Target, an SMI1/KNR4 family protein from Pseudomonas: MSREFFKSIAGEEFFCVGSDILGYSLEDLERIERLYDVRISGQLKSFLLEMGRSDGGLIGDSIIQLYRPSWRIRAHLLFQVDFFSQMQESGNYVFLNKPFVLAWISETQYYFVQTLLADDAIYHYDSNVESVVKTRWDICCFMKSLVSERVGDMKVGVVGNLLEI

Starting binder, a nanobody (VHH): EVQLVESGGGVVQPGRSLRLSCAASGFTLSDYKTHWVRQAPGKGLEWIGNIKDNGKENYNPSLKSLVTISRDDSTNTLYLQMNSLRAEDTAIYYCARRHKKDPDKHYWGKGTLVTVSS

Co-folded model of the target and the binder:
Amino acid sequence: MSREFFKSIAGEEFFCVGSDILGYSLEDLERIERLYDVRISGQLKSFLLEMGRSDGGLIGDSIIQLYRPSWRIRAHLLFQVDFFSQMQESGNYVFLNKPFVLAWISETQYYFVQTLLADDAIYHYDSNVESVVKTRWDICCFMKSLVSERVGDMKVGVVGNLLEI
Amino acid sequence: EVQLVESGGGVVQPGRSLRLSCAASGFTLSDYKTHWVRQAPGKGLEWIGNIKDNGKENYNPSLKSLVTISRDDSTNTLYLQMNSLRAEDTAIYYCARRHKKDPDKHYWGKGTLVTVSS
């Protein structure tokens, strides 16, 4: 089975980057669940298996922080727990159902899933106003929106790793 | 240069309490959010909690009743108080801080080993 999740979010003109796309193994996903205290299922599972390490330049690491090549386990963990503590501090406890941040824009806009809910819904936290909104997007639609909003040529893909020491 | 140095680890019997220290240098603890994290043998990293610049504490909900984080600004030292220790609390304990301006910079200590054993 090839990359059905990737194909659903990318246009046919991007299928040529298939060799630059990189995901995790099933064994890696079990390690991610333990390390980050999350539950991986549904579209999150498909995303991580097919393109969780690199999108081949489709969206990039300025938006999807999971792709940042200089971040190691410690940086990734510190980022996710710092988000968790920000949510506690701002009174947003009801959204802390094993959250996992997928995108971080302009250092103030956090897009996350609540992995215990297993509904693939994207939530948006804006640290400027300290509020959360359940968006209209699931993970697939969110990624499509990021692809459709890109401007300019495709960049060389970067490779991240949530498990690299 | 920013440094974080953990101490106070060692062998301790189940049911006892232990206080770990994290001595900070090169920055003032009350200007930053600082975390405690641990890693048990053969397991991933587990966040314990943090203390903010303003002194507010946040905890991993699963550990909240077992630990207390505090800070002594006069000695620039962060503390982790652990109570009712169990064998599963055996781990290397680290303190860690993010850089305020550079999201790619992170500061970690070398850790201090706690072994809970009879």
């Amino acid at each position: 089975m090839s990359r059905e999740f990737f194909k659903s979010i990318a246009g046919e003109e991007f299928f040529c980057v298939g060799s630059d796309i990189l995901g995790y193994s099933l064994e890696d996903l079990e390690r991610i669940e333990r390390l980050y205290d999350v539950r991986i299922s549904g579209q999150l599972k498909s995303f991580l298996l097919e393109m969780g390490r690199s999108d081949g330049g489709l969206i990039g690491d300025s938006i999807i922080q999971l792709y940042r090549p200089s971040w190691r386990i410690r940086a990734h963990l510190l980022f996710q727990v710092d988000f968790f503590s920000q949510m506690q501090e701002s009174g947003n406890y009801v959204f802390l159902n094993k959250p996992f941040v997928l995108a971080w824009i302009s250092e103030t806009q956090y897009y996350f899933v609540q992995t215990l809910l297993a509904d693939d819904a994207i939530y948006h936290y804006d640290s400027n106003v300290e509020s959360v909104v359940k968006t209209r997007w699931d993970i697939c639609c969110f990624m499509k929106s990021l692809v459709s909003e890109r401007v300019g040529d495709m960049k060389v893909g970067v490779v991240g790793n949530l498990l690299e020491i | 240069e920013v440094q974080l140095v953990e101490s106070g680890g060692g062998v301790v019997q189940p049911g006892r309490s232990l206080r770990l220290s994290c001595a900070a240098s090169g920055f003032t603890l009350s200007d930053y959010k600082t975390h405690w994290v641990r890693q048990a043998p053969g397991k991933g990293l587990e966040w314990i909690g943090n203390i903010k610049d303003n002194g507010k504490e946040n905890y991993n909900p699963s550990l909240k009743s077992l630990v207390t984080i505090s800070r002594d600004d006069s000695t620039n030292t962060l503390y982790l108080q652990m109570n009712s220790l169990r064998a599963e609390d055996t781990a290397i304990y680290y303190c860690a801080r993010r850089h305020k301006k550079d999201p790619d910079k992170h500061y970690w200590g070398k850790g201090t080993l706690v072994t809970v054993s009879s």

The site was largely helical. Target residues Ile73 to Glu89 presented hydrophobic side chains (Leu78, Val81, Phe84) among acidic and polar ones (Asp82, Ser85, Gln88, Glu89), with Trp71 and Trp104 nearby. All structures and outcomes were computed, and none was measured experimentally. Numbering is sequential along each chain and follows no antibody scheme.

## Mutant 1: K33T + Y59Q + R98I

In the starting design, the first parent, Lys33 (CDR1) and Arg98 (CDR3) formed salt bridges with target Asp82. Lys33 also hydrogen-bonded to target Ser85, and Tyr59 (CDR2) made a backbone hydrogen bond to target Gln88. Predicted affinity fell sharply, and no reliable pose emerged. Removing both charges beside Asp82 was a plausible cause, although no change was isolated.

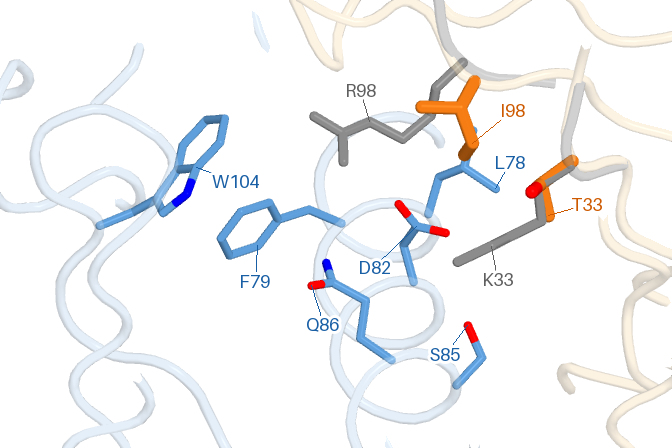
R98I and K33T overlaid on the parent's pose near target Leu78, Asp82 and Ser85, with old side chains gray, new ones orange and target residues blue. These views use one predicted model apiece and draw its polar contacts as dashes; a bond that most other predictions lack is treated as absent in the text.

## Mutant 2: H106L

His106 in CDR3 rested against target Ala75 and Leu78. The mutant ranked far worse and could not be placed with confidence. Despite its nonpolar neighbours, the position may need a polar side chain.

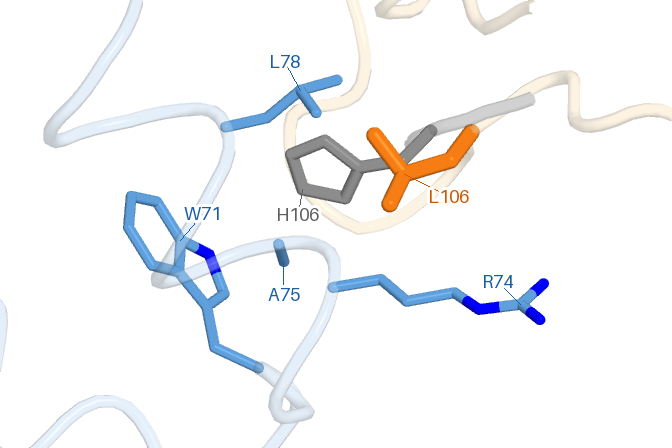
H106L beside target Arg74, Ala75 and Leu78.

## Mutant 3: K52Q + N58W + Y59R

In CDR2, Lys52 formed a salt bridge with target Glu89, Asn58 touched target Ser85, and Tyr59 had its backbone bond to target Gln88. Computed binding went down steeply, leaving the pose uncertain. The lost ion pair or the added bulk could have contributed.

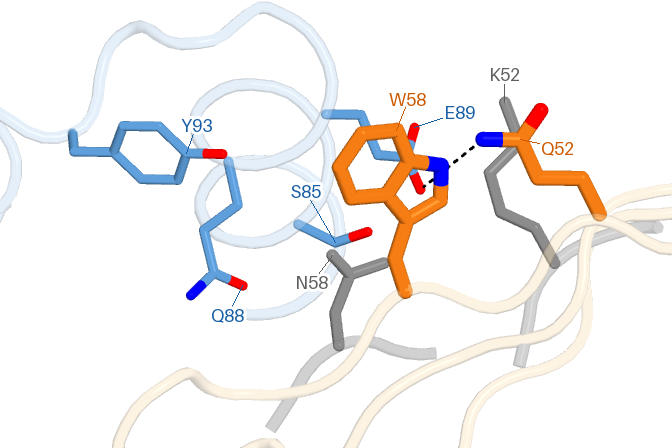
N58W and K52Q near target Ser85, Gln88 and Glu89.

## Mutant 4: K52Y

Lys52, the partner of target Glu89, was replaced alone. The modelled interaction became much weaker, with no dependable pose. Tyrosine cannot form a salt bridge, which suggested that this acidic patch favored a positive charge opposite it.

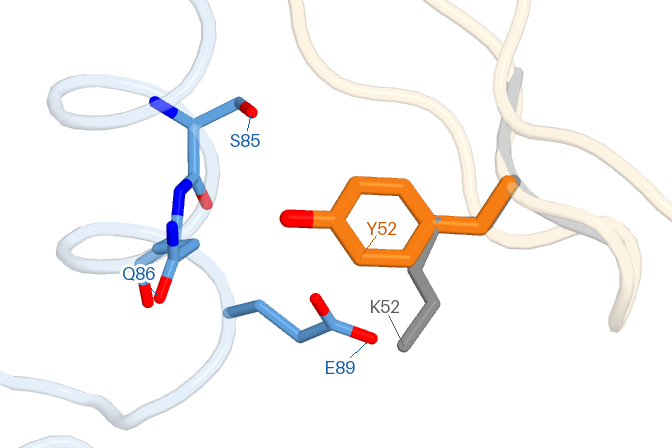
K52Y overlaid on the parent's pose beside target Ser85, Gln86 and Glu89.

## Mutant 5: Y59L

Tyr59 engaged target Gln88 through a backbone hydrogen bond. With leucine there, predicted affinity dropped heavily and the pose was unresolved. The contacts did not explain this; the aromatic side chain may have supported the shape of CDR2.

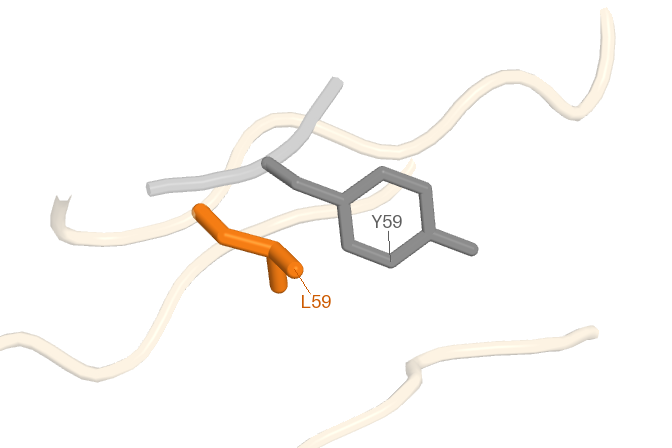
Y59L, with no target residue close enough to be drawn.

## Mutant 6: K33V + E57K + N58H

Lys33 bonded to target Asp82 and Ser85, Asn58 lay against that serine, and Glu57 had no persistent target contact. This mutant ranked worse and lacked a trustworthy pose. Loss of the salt bridge may have mattered, but the three effects could not be separated.

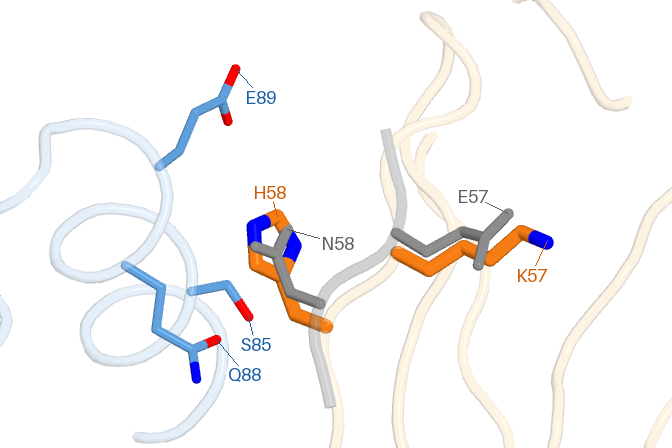
N58H and E57K near target Ser85, Gln88 and Glu89.

## Mutant 7: R97V + R98E + P103W

In CDR3, Arg97 grazed target Leu78, Arg98 contacted target Leu78 and Asp82, and Pro103 leaned on target Trp104. Computed binding was about unchanged, and the parent was kept. Binder Trp103 spread across target Trp71, Leu78, Phe79, Asp82 and Trp104, while Glu98 put a like charge near that aspartate and Val97 made no lasting contact. Hydrogen bonds to target Ser85 and Trp71 were lost. The added packing may have offset the polar penalties.

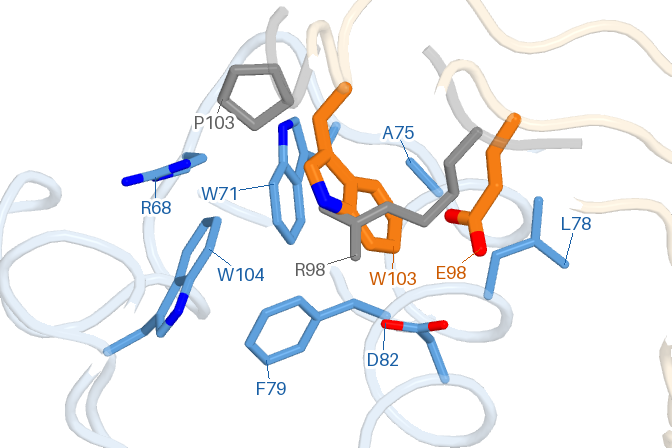
P103W and R98E among target Trp71, Leu78, Phe79, Asp82 and Trp104.

## Mutant 8: P103Q

Pro103, which lay against target Trp104, was changed alone. The result ranked far below the parent, without a credible pose. Flexible, polar glutamine probably suited this aromatic patch less than the rings of proline or tryptophan did.

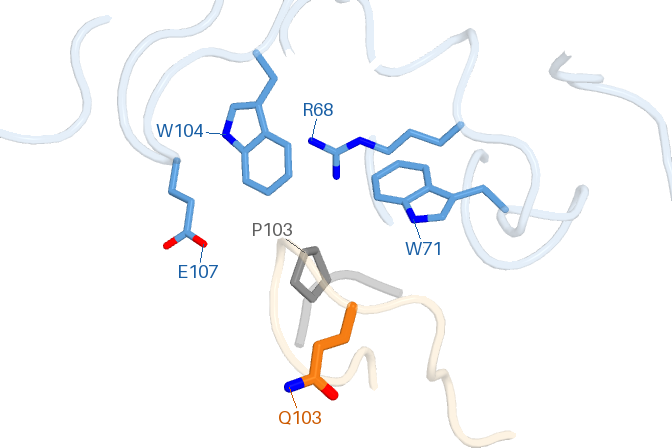
P103Q near target Trp71, Trp104 and Glu107.

## Mutant 9: R97K

Arg97 made only glancing contact with target Leu78. Predicted affinity rose, and the mutant became the parent. Lys97 was just as peripheral, but binder Asn58 now touched target Glu89, and binder Pro103 reached target Glu107. The benefit seemed indirect, perhaps because a smaller cation let the loops settle differently.

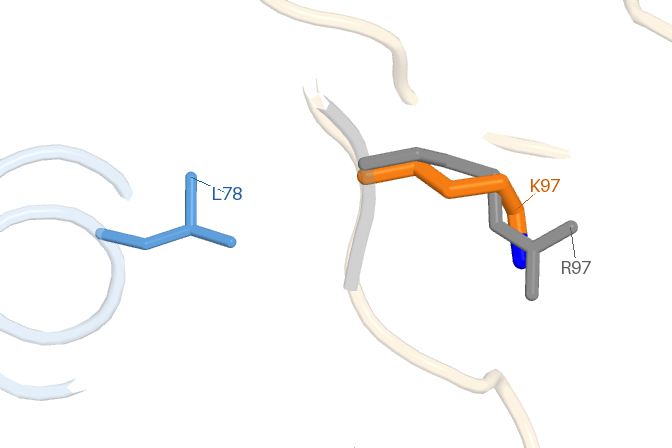
R97K beside target Leu78.

## Mutant 10: H106D

In the new parent, His106 contacted target Ala75. The modelled interaction grew stronger, and the change was carried forward. Asp106 and framework Trp108 met target Leu78, while binder Pro103 and Asp104 gained hydrogen bonds to target Trp71 and Ser70, respectively. Contacts with target Leu35 and Glu107 and a salt bridge to target Arg68 disappeared. A short polar side chain may have repositioned CDR3 in a way leucine could not.

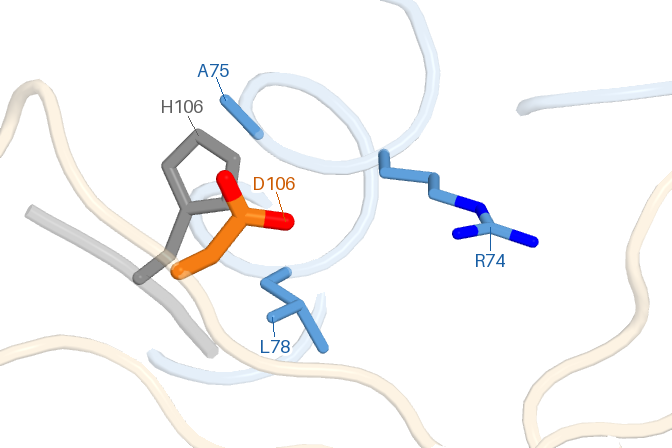
H106D beside target Arg74, Ala75 and Leu78.

## Mutant 11: N58K

Asn58 now sat against target Ser85, Gln88 and Glu89, hydrogen-bonding to the last. Computed binding went far down, and no pose was convincing. A positive charge near the glutamate was apparently insufficient; lysine may have been too long to preserve the hydrogen-bond geometry.

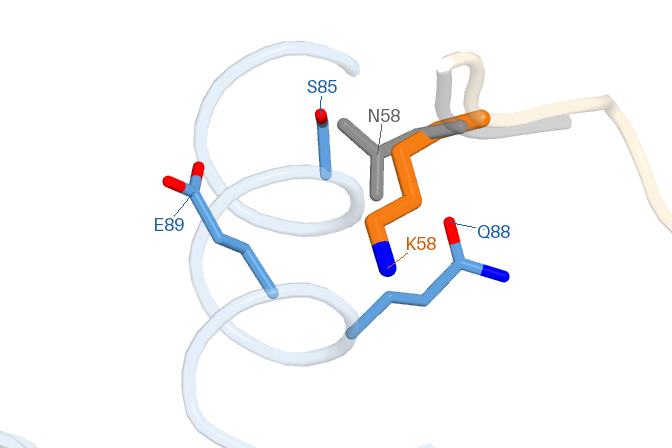
N58K facing target Ser85, Gln88 and Glu89.

## Mutant 12: N50P + Y59F + R98L

Asn50 hydrogen-bonded to target Ser85, and Tyr59 retained its backbone bond to target Gln88. Arg98 paired with target Asp82 and lay along target Leu78 and Phe79. A large fall in predicted affinity followed, with no reliable placement. Lost polar bonds or backbone strain from proline could have been responsible.

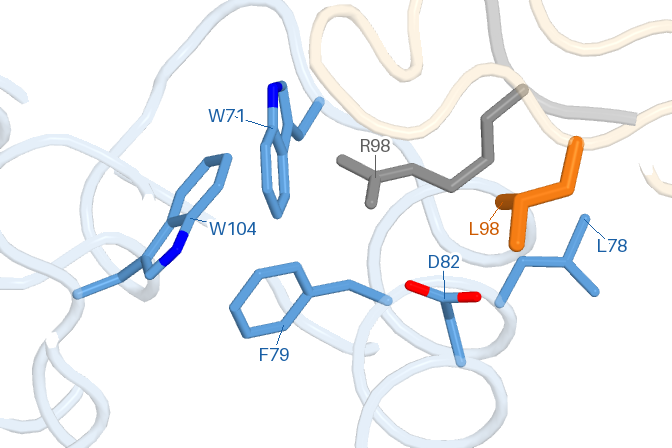
R98L near target Leu78, Phe79 and Asp82.

## Mutant 13: H35A

His35 in CDR1 touched target Leu78 and hydrogen-bonded to target Asp82. The mutant ranked much worse. Ala35 made no stable contact, and binder Lys33 lost its bonds to target Ser85 and Glu89, although CDR3 gained contacts. Histidine probably both filled space and supplied a polar partner against the helix.

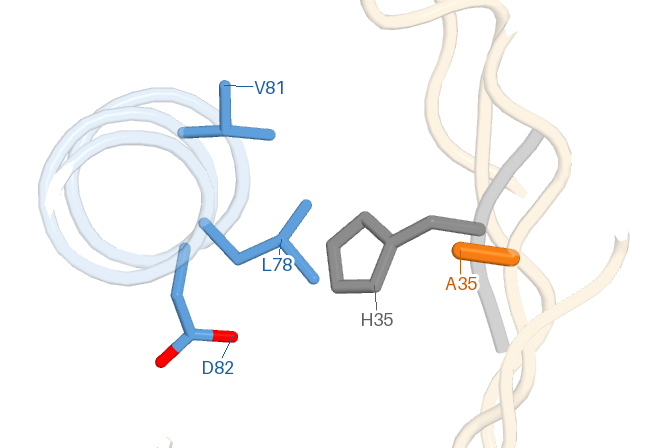
H35A opposite target Leu78, Val81 and Asp82.

## Mutant 14: K33P + K52R + N58H

Lys33 and Lys52 both formed salt bridges with target Glu89, Lys33 also bonded to target Ser85, and Asn58 contacted target Ser85, Gln88 and Glu89. Computed binding went up, making this the parent. Arg52 formed a salt bridge with target Asp82, hydrogen-bonded to target Ser85 and lay along target Gln86 and Glu89. His58 preserved the asparagine's contacts, Pro33 only brushed target Asp82, and binder Asn54 gained a hydrogen bond to target Glu89. Arginine's broad guanidinium group may have taken over work from both lysines, but no single change could be credited.

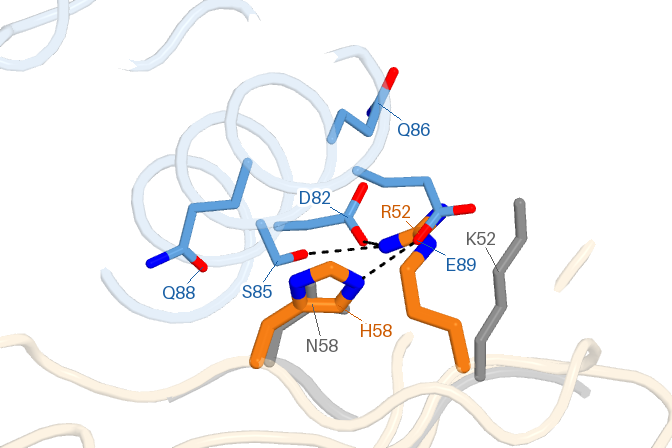
N58H and K52R along target Asp82, Ser85, Gln88 and Glu89.

## Mutant 15: P33V

Pro33 scarcely reached target Asp82. Predicted affinity stayed about level, so proline was retained. Valine made the same marginal contact, and packing elsewhere showed gains and losses. With Arg52 present, binder position 33 appeared to contribute little directly.

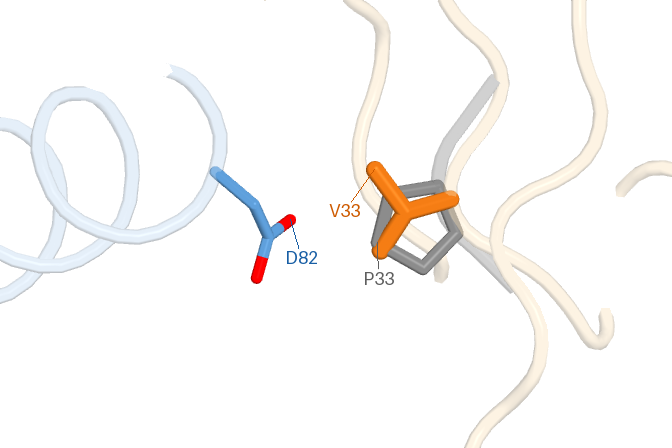
P33V near target Asp82.

## Mutant 16: H58E + A96L + D106G

His58 hydrogen-bonded to target Glu89, Ala96 touched target Leu78, and Asp106 contacted target Ala75 and Leu78. The modelled interaction weakened greatly, and the pose became uncertain. Repulsion from target Glu89, crowding at target Leu78 and a looser CDR3 were all possible causes.

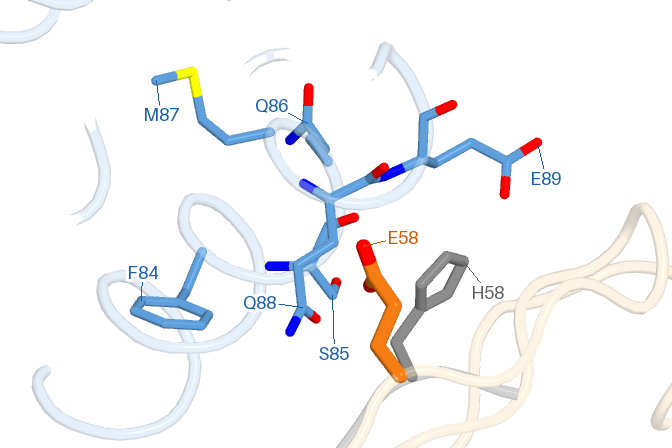
H58E overlaid on the parent's pose near target Ser85, Gln88 and Glu89.

## Final design and target preferences

Mutant 14 was the best design. It carried K33P + K52R + N58H + R97K + H106D, ranked far better than the start and had a confidently predicted interface.

Final sequence: EVQLVESGGGVVQPGRSLRLSCAASGFTLSDYPTHWVRQAPGKGLEWIGNIRDNGKEHYNPSLKSLVTISRDDSTNTLYLQMNSLRAEDTAIYYCAKRHKKDPDKDYWGKGTLVTVSS

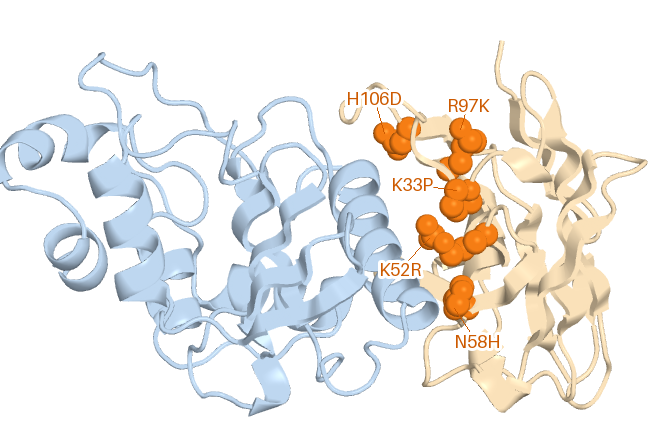
The final complex, with the target pale blue, the binder pale orange and side chains that differ from the start as orange spheres.

The predictions favored a binder that covered the helix's hydrophobic residues while pairing with its polar ones. Framework Leu45, Trp47, Pro61 and Trp108, which were never varied, covered target Leu77, Leu78, Val81 and Phe84. Against target Asp82, Ser85 and Glu89, the preferred binder offered His35, cations at 52 and 98, and hydrogen-bonding side chains at 50, 54 and 58, although Asn50 and Arg98 were never changed alone, nor Asn54 at all. It also kept Tyr59 and had lysine at 97, a ring at 103 and aspartate at 106, while position 33 accepted proline or valine.

The predictions most clearly disfavored truncating binder His35 or introducing tyrosine at 52, lysine at 58, glutamine at 103, or leucine at 59 or 106.